User: How can an antibody fit a surface where acidic and basic side chains lie beside exposed hydrophobic ones? Covering nonpolar groups is generally favorable, but taking water away from a charge is costly. My target is a PaaI family thioesterase from Oceanospirillaceae.

Target: MKIERVSEGEAVLTMPFFEEYAQGAGLMHGGALTALADTAVAMAIKSVLPEGTHFGTIALESRFLSAVRQGWVTAQANVISREGRDLVGHATVFDDQQQPVIEFESRFRVARRQNHQSV

Starting antibody Fv: VH: EVTLKESGPALVKPTQTLTLTCTFSGFSLSTDRGAVGWIRQPPGKALEWLANIGYDDKKYYNPSLKNRLTISKDTSKNQVVLTMTNMDPVDTATYYCARLKGFTFSVWGQGTMVTVSS VL: DIQMTQSPSSLSASVGDRVTITCLASEDIFFALAWYQQKPGKAPKLLIYAAKILRSGVPSRFSGSGSGTDYTLTISSLQPEDFATYYCQQNFNQLITFGGGTKVEIK

Advisor: Shape and charge have to be judged position by position. All structures and binding effects described here come from a predictive model, not from experiments. Antibody residues are marked heavy or light and numbered sequentially along each chain, without an antibody numbering scheme. Each trial is compared with the template, meaning the best design so far.

User: The first trial is light A50M. This CDR-L2 alanine rests against target V48 and L49. How does methionine fare?

Advisor: It ranks far lower, and the starting design remains the template. The variant has no reliably predicted placement, so its contacts are unknown. A plausible inference is that the space fits a methyl group but not a long side chain.

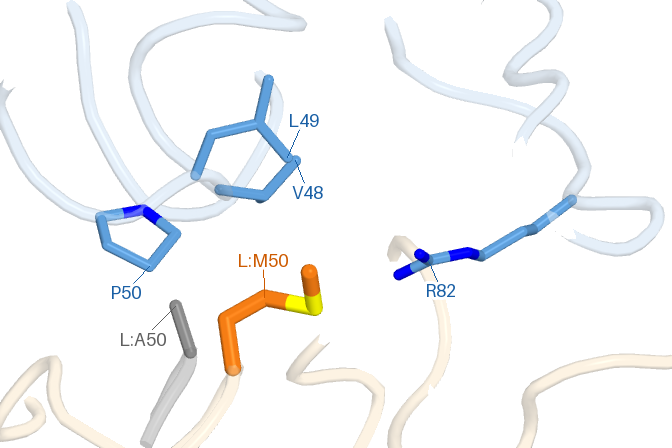
Light A50M is shown with the old side chain in gray, the new in orange, and target V48, L49, P50 and R82 in blue. These views use one predicted model apiece and draw its polar contacts as dashes; the description keeps to bonds found in a majority of the models.

User: Heavy K101, in CDR-H3, lies against target E8 and E10 and forms a salt bridge with E10. What does K101R do?

Advisor: The ranking is about the same, so the template keeps lysine. Arginine pairs with both glutamates and hydrogen-bonds to the backbone of target S7, but it also approaches target R5. Repulsion there may offset the added attraction.

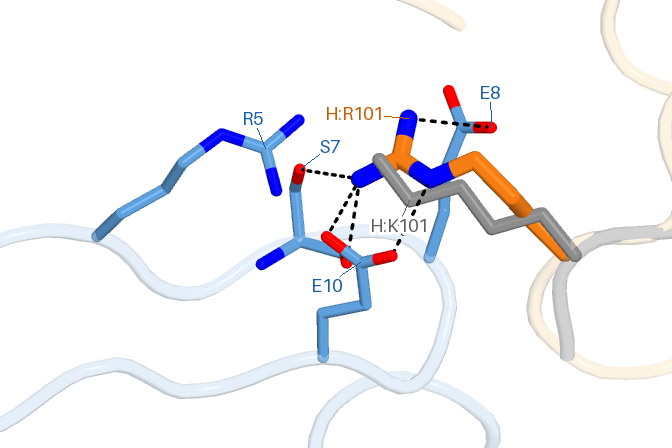
Heavy K101R is shown with target R5, S7, E8 and E10.

User: In CDR-L1, light F30 leans on target R85, and its backbone hydrogen-bonds to target R82. What about F30R?

Advisor: The calculation strongly disfavors it, and the template is unchanged. No dependable arrangement of the complex emerges. The likely difficulty is an extra positive charge beside the target's arginines.

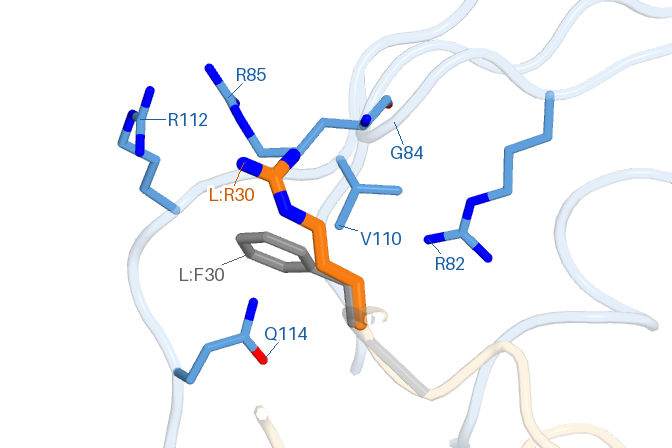
Light F30R is laid onto the template's pose, with target R82, G84, R85, V110, R112 and Q114.

User: And light F30D, replacing that same ring beside target R82 and R85?

Advisor: This variant ranks far higher and becomes the template. Aspartate forms a salt bridge with target R82. Elsewhere, light F31 gains contact with target R113 and light R55 settles against target E8, while heavy G102 loses its backbone hydrogen bond to E8. The opposite results for arginine and aspartate suggest that charge complementarity governs this position.

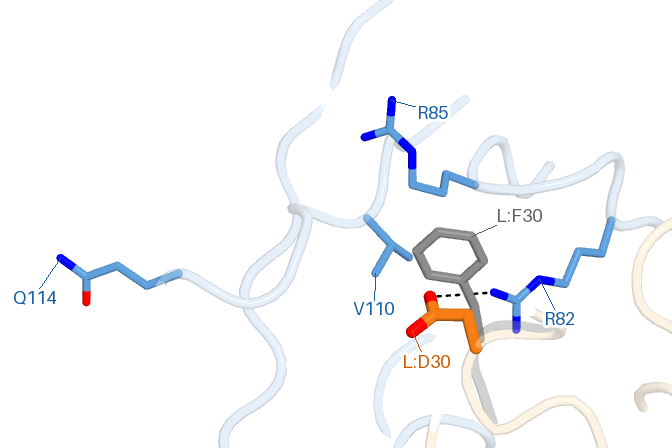
Light F30D is shown with target R82, R85, V110 and Q114.

User: Light F92, in CDR-L3, contacts target R82 and G84 and shares a backbone hydrogen bond with G84. How does F92P compare?

Advisor: It ranks far lower, so phenylalanine stays. The backbone bond survives, but the packing against target R82 and G84 disappears. Heavy R33 also loses contact with target N78, and light A50 with target L49, although heavy K101 gains packing against target E10. Losing the ring probably matters, and proline's constrained backbone may add to the cost.

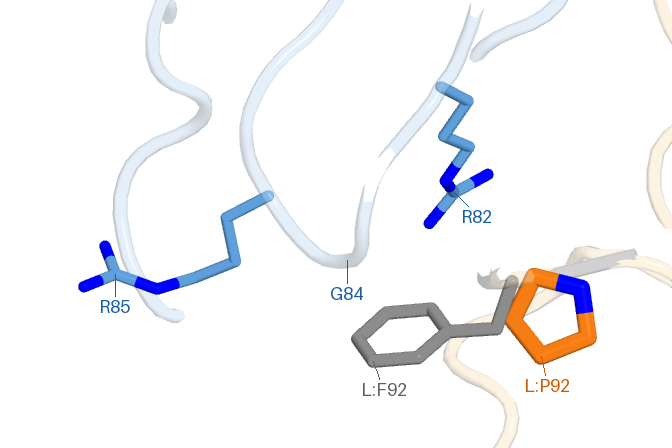
Light F92P is shown with target R82, G84 and R85.

User: Its neighbor, light N93, only grazes target R82, E83 and G84. What happens with N93T?

Advisor: Threonine is favored by the calculation and enters the template. It brushes the same residues just as lightly, so the contacts do not explain the gain.

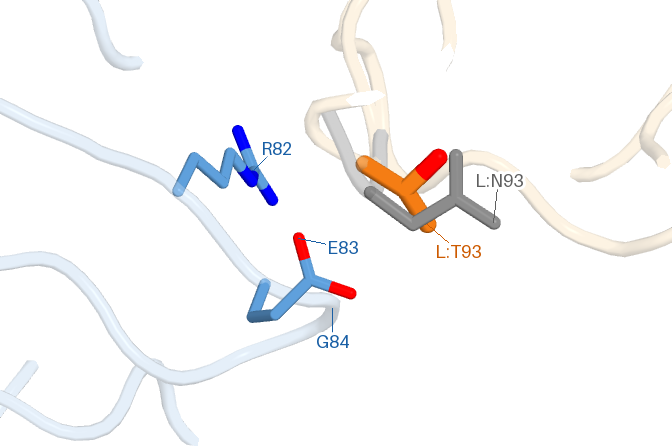
Light N93T is shown with target R82, E83 and G84.

User: The next trial is heavy F103Y/light D28N. Heavy F103, in CDR-H3, nestles among target V48, V79, S81, R82 and L87, while light D28, in CDR-L1, forms a salt bridge with target R85. What is the outcome?

Advisor: The pair ranks far lower, and neither substitution is kept. Tyrosine retains only target V48 and R82, and asparagine makes no lasting contact. Also lost are the hydrogen bond from heavy R33 to target T92 and the contacts of light A50 with target L49 and light Q94 with target S81. A hydroxyl may suit this largely nonpolar patch poorly, and the missing salt bridge may hurt, but the trial cannot separate those effects.

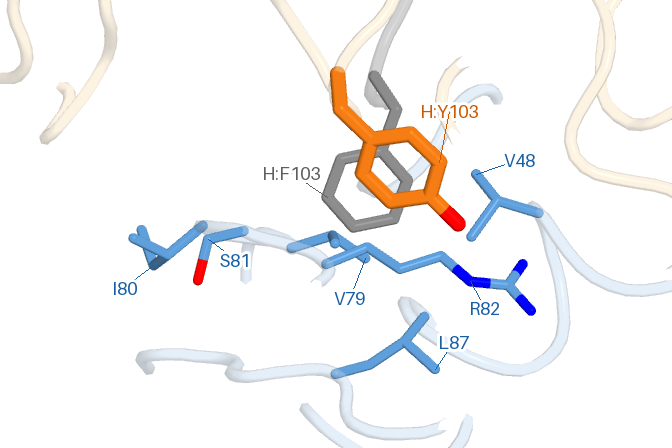
Heavy F103Y is shown with target V48, V79, I80, S81, R82 and L87.

User: In the current template, heavy G102 in CDR-H3 again shares a backbone hydrogen bond with target E8. How does G102S rank?

Advisor: Lower, so glycine remains. Serine hydrogen-bonds to the backbone of target E8, but the surrounding packing shifts. Heavy K101 loses packing against target E8, heavy F103 against target V48 and light Q94 against target S81, while heavy R33 reaches target I80 and light Y49 reaches target V48. Even a small side chain may disturb how this loop sits.

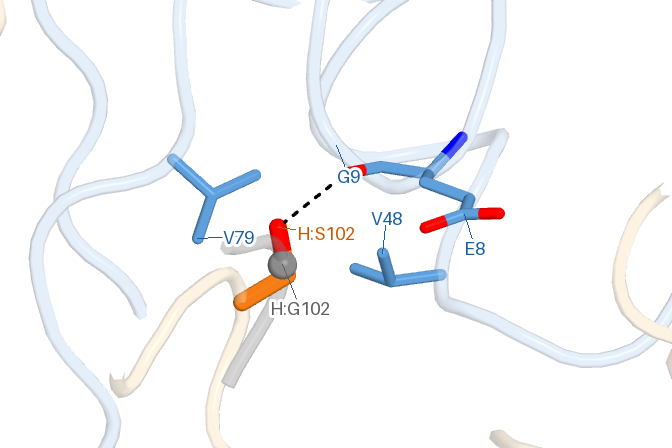
Heavy G102S is shown with target E8, G9, V48 and V79.

User: What if heavy F103D replaces the ring lying among target V48, V79, S81, R82 and L87?

Advisor: That substitution is strongly disfavored by the calculation and is not carried forward. Aspartate hydrogen-bonds to the backbone of target R82 but supplies none of the ring's packing. A new salt bridge from heavy R99 to target E10 and a contact from light A32 to target R82 do not make up for it. A carboxylate probably pays heavily for shedding water beside valine and leucine.

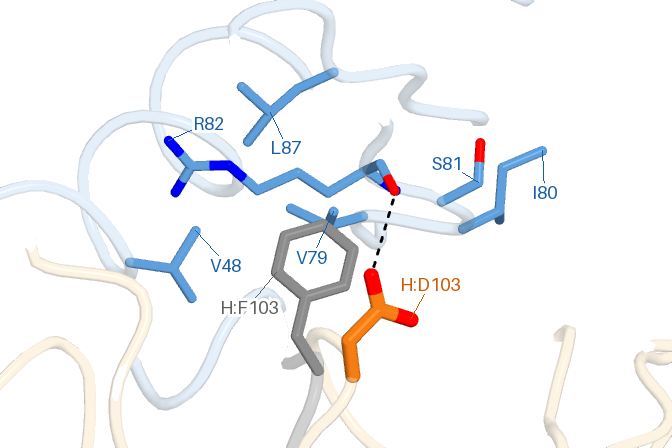
Heavy F103D is shown with target V48, V79, I80, S81, R82 and L87.

User: Heavy G102D/F103G changes both the glycine bonded to target E8 and the ring on that patch. How does it do?

Advisor: It ranks far below the template, which stands. Aspartate now lies against target V48 and V79, while the new glycine has no consistent contact. Light Y49 gains target V48, but heavy R33 loses its bond to target T92, and light F92 and Q94 lose packing against target R82 and S81, respectively. Putting charge on the patch and removing the ring could each contribute.

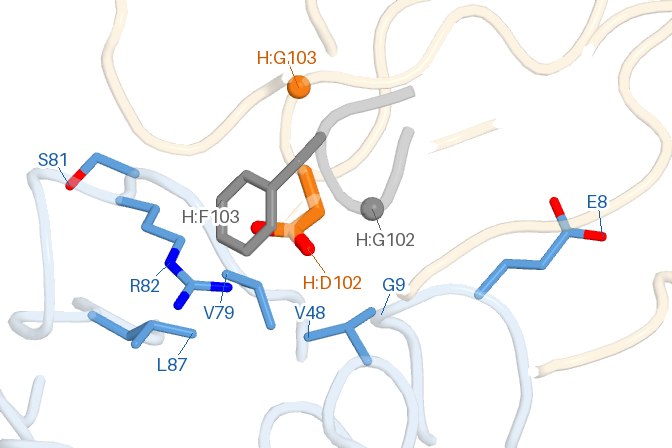
Heavy G102D/F103G is shown with target E8, G9, V48, V79, S81, R82 and L87.

User: Consider heavy F103L/light K52V. The phenylalanine covers the same patch around target V79, and the CDR-L2 lysine has no persistent target contact. What is predicted?

Advisor: The combination ranks higher, and both substitutions join the template. Leucine keeps contact with target V79, S81 and R82, and valine reaches target P50, though heavy K101 loses packing against target E8. Leucine may preserve enough nonpolar coverage while valine extends it, but neither can be credited alone.

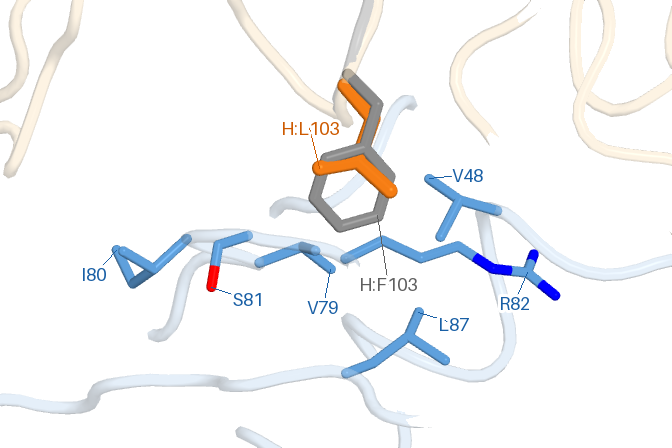
Heavy F103L is shown with target V48, V79, I80, S81, R82 and L87.

User: Heavy G102 still has its backbone bond to target E8. What does G102R give?

Advisor: A far lower rank, so glycine is retained. Arginine lies along target E8 and forms a salt bridge with it, and heavy R33 gains a hydrogen bond to target H90. However, the backbone bond to E8 disappears, as does that from heavy D32 to target N78. Light R55 and Q94 also lose packing against target E8 and S81, respectively. Taken with serine, this suggests that the loop needs glycine's small size or backbone freedom.

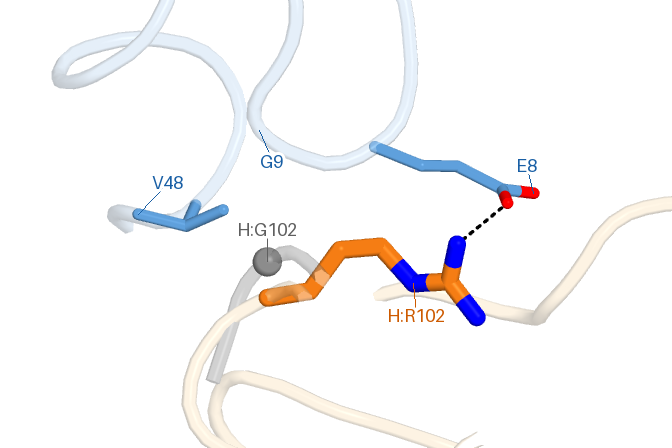
Heavy G102R is shown with target E8, G9 and V48.

User: Light F31, in CDR-L1, touches target P50 and R113. How about F31S?

Advisor: The two rank about level, and the template keeps phenylalanine. Serine still touches target P50 but not R113, and light Q94 loses contact with target S81. The aromatic ring seems dispensable here.

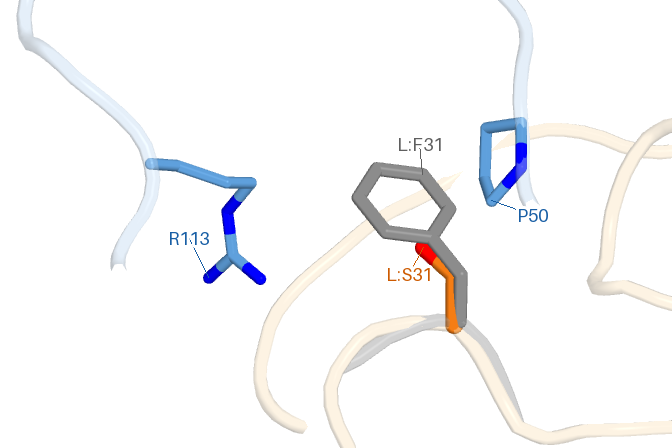
Light F31S is shown with target P50 and R113.

User: Light T93 now sits against target E83. What follows from T93V?

Advisor: The calculation shows no clear preference, so threonine stays. Valine keeps that contact, and light D30 gains packing against target R113. Threonine and valine both branch at the beta carbon, unlike asparagine, so shape may matter more than the hydroxyl.

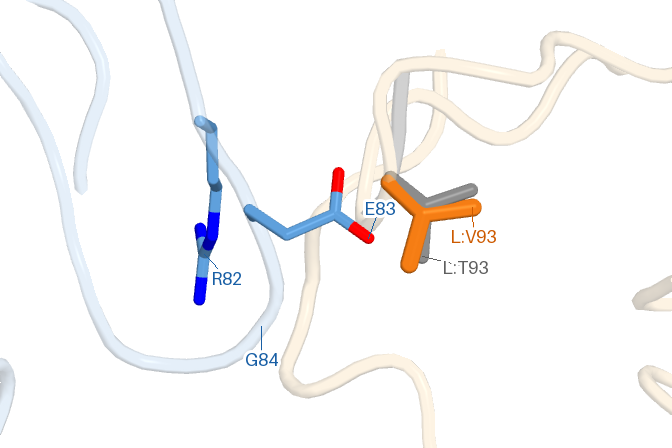
Light T93V is shown with target R82, E83 and G84.

User: Which design ranks highest overall?

Advisor: The one carrying heavy F103L and light F30D/K52V/N93T. It ranks far higher than the start, and its interface is predicted with confidence.

Its sequence: VH: EVTLKESGPALVKPTQTLTLTCTFSGFSLSTDRGAVGWIRQPPGKALEWLANIGYDDKKYYNPSLKNRLTISKDTSKNQVVLTMTNMDPVDTATYYCARLKGLTFSVWGQGTMVTVSS VL: DIQMTQSPSSLSASVGDRVTITCLASEDIDFALAWYQQKPGKAPKLLIYAAVILRSGVPSRFSGSGSGTDYTLTISSLQPEDFATYYCQQNFTQLITFGGGTKVEIK

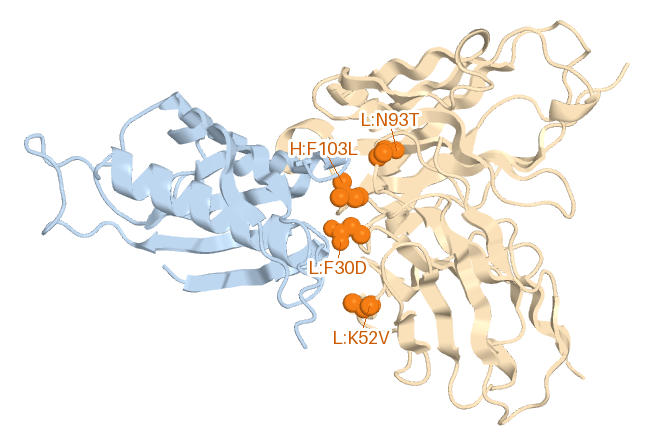
The whole complex is shown with the target in pale blue, the antibody in pale orange, and side chains that differ from the start as orange spheres.

User: What does this target want from a binder?

Advisor: The predictions favor matched charges around a nonpolar contact. The clearest preference is for an acid at light 30, where aspartate pairs with target R82 and R113 in the best design. The target's acids meet basic partners: heavy R33 at target E103, heavy K101 at target E10 and light R55 at target E8. Of these, only heavy 101 is varied, and arginine serves about equally.

They also favor a hydrophobic side chain, leucine or phenylalanine, at heavy 103 against target V79, S81 and R82, with glycine at heavy 102 bonding to the backbone of target E8. Light 50 is best kept small beside target V48 and L49, light 92 as phenylalanine over target R82 and G84, and light 93 beta-branched. Valine at light 52, against target P50, is supported only alongside heavy L103, while light 31 tolerates serine.

By these predictions, the things to avoid are positive charge at light 30, a long side chain at light 50, proline at light 92, replacing glycine at heavy 102, and charge, or possibly even a hydroxyl, at heavy 103. A new salt bridge alone does not ensure better predicted binding when the surrounding fit is lost.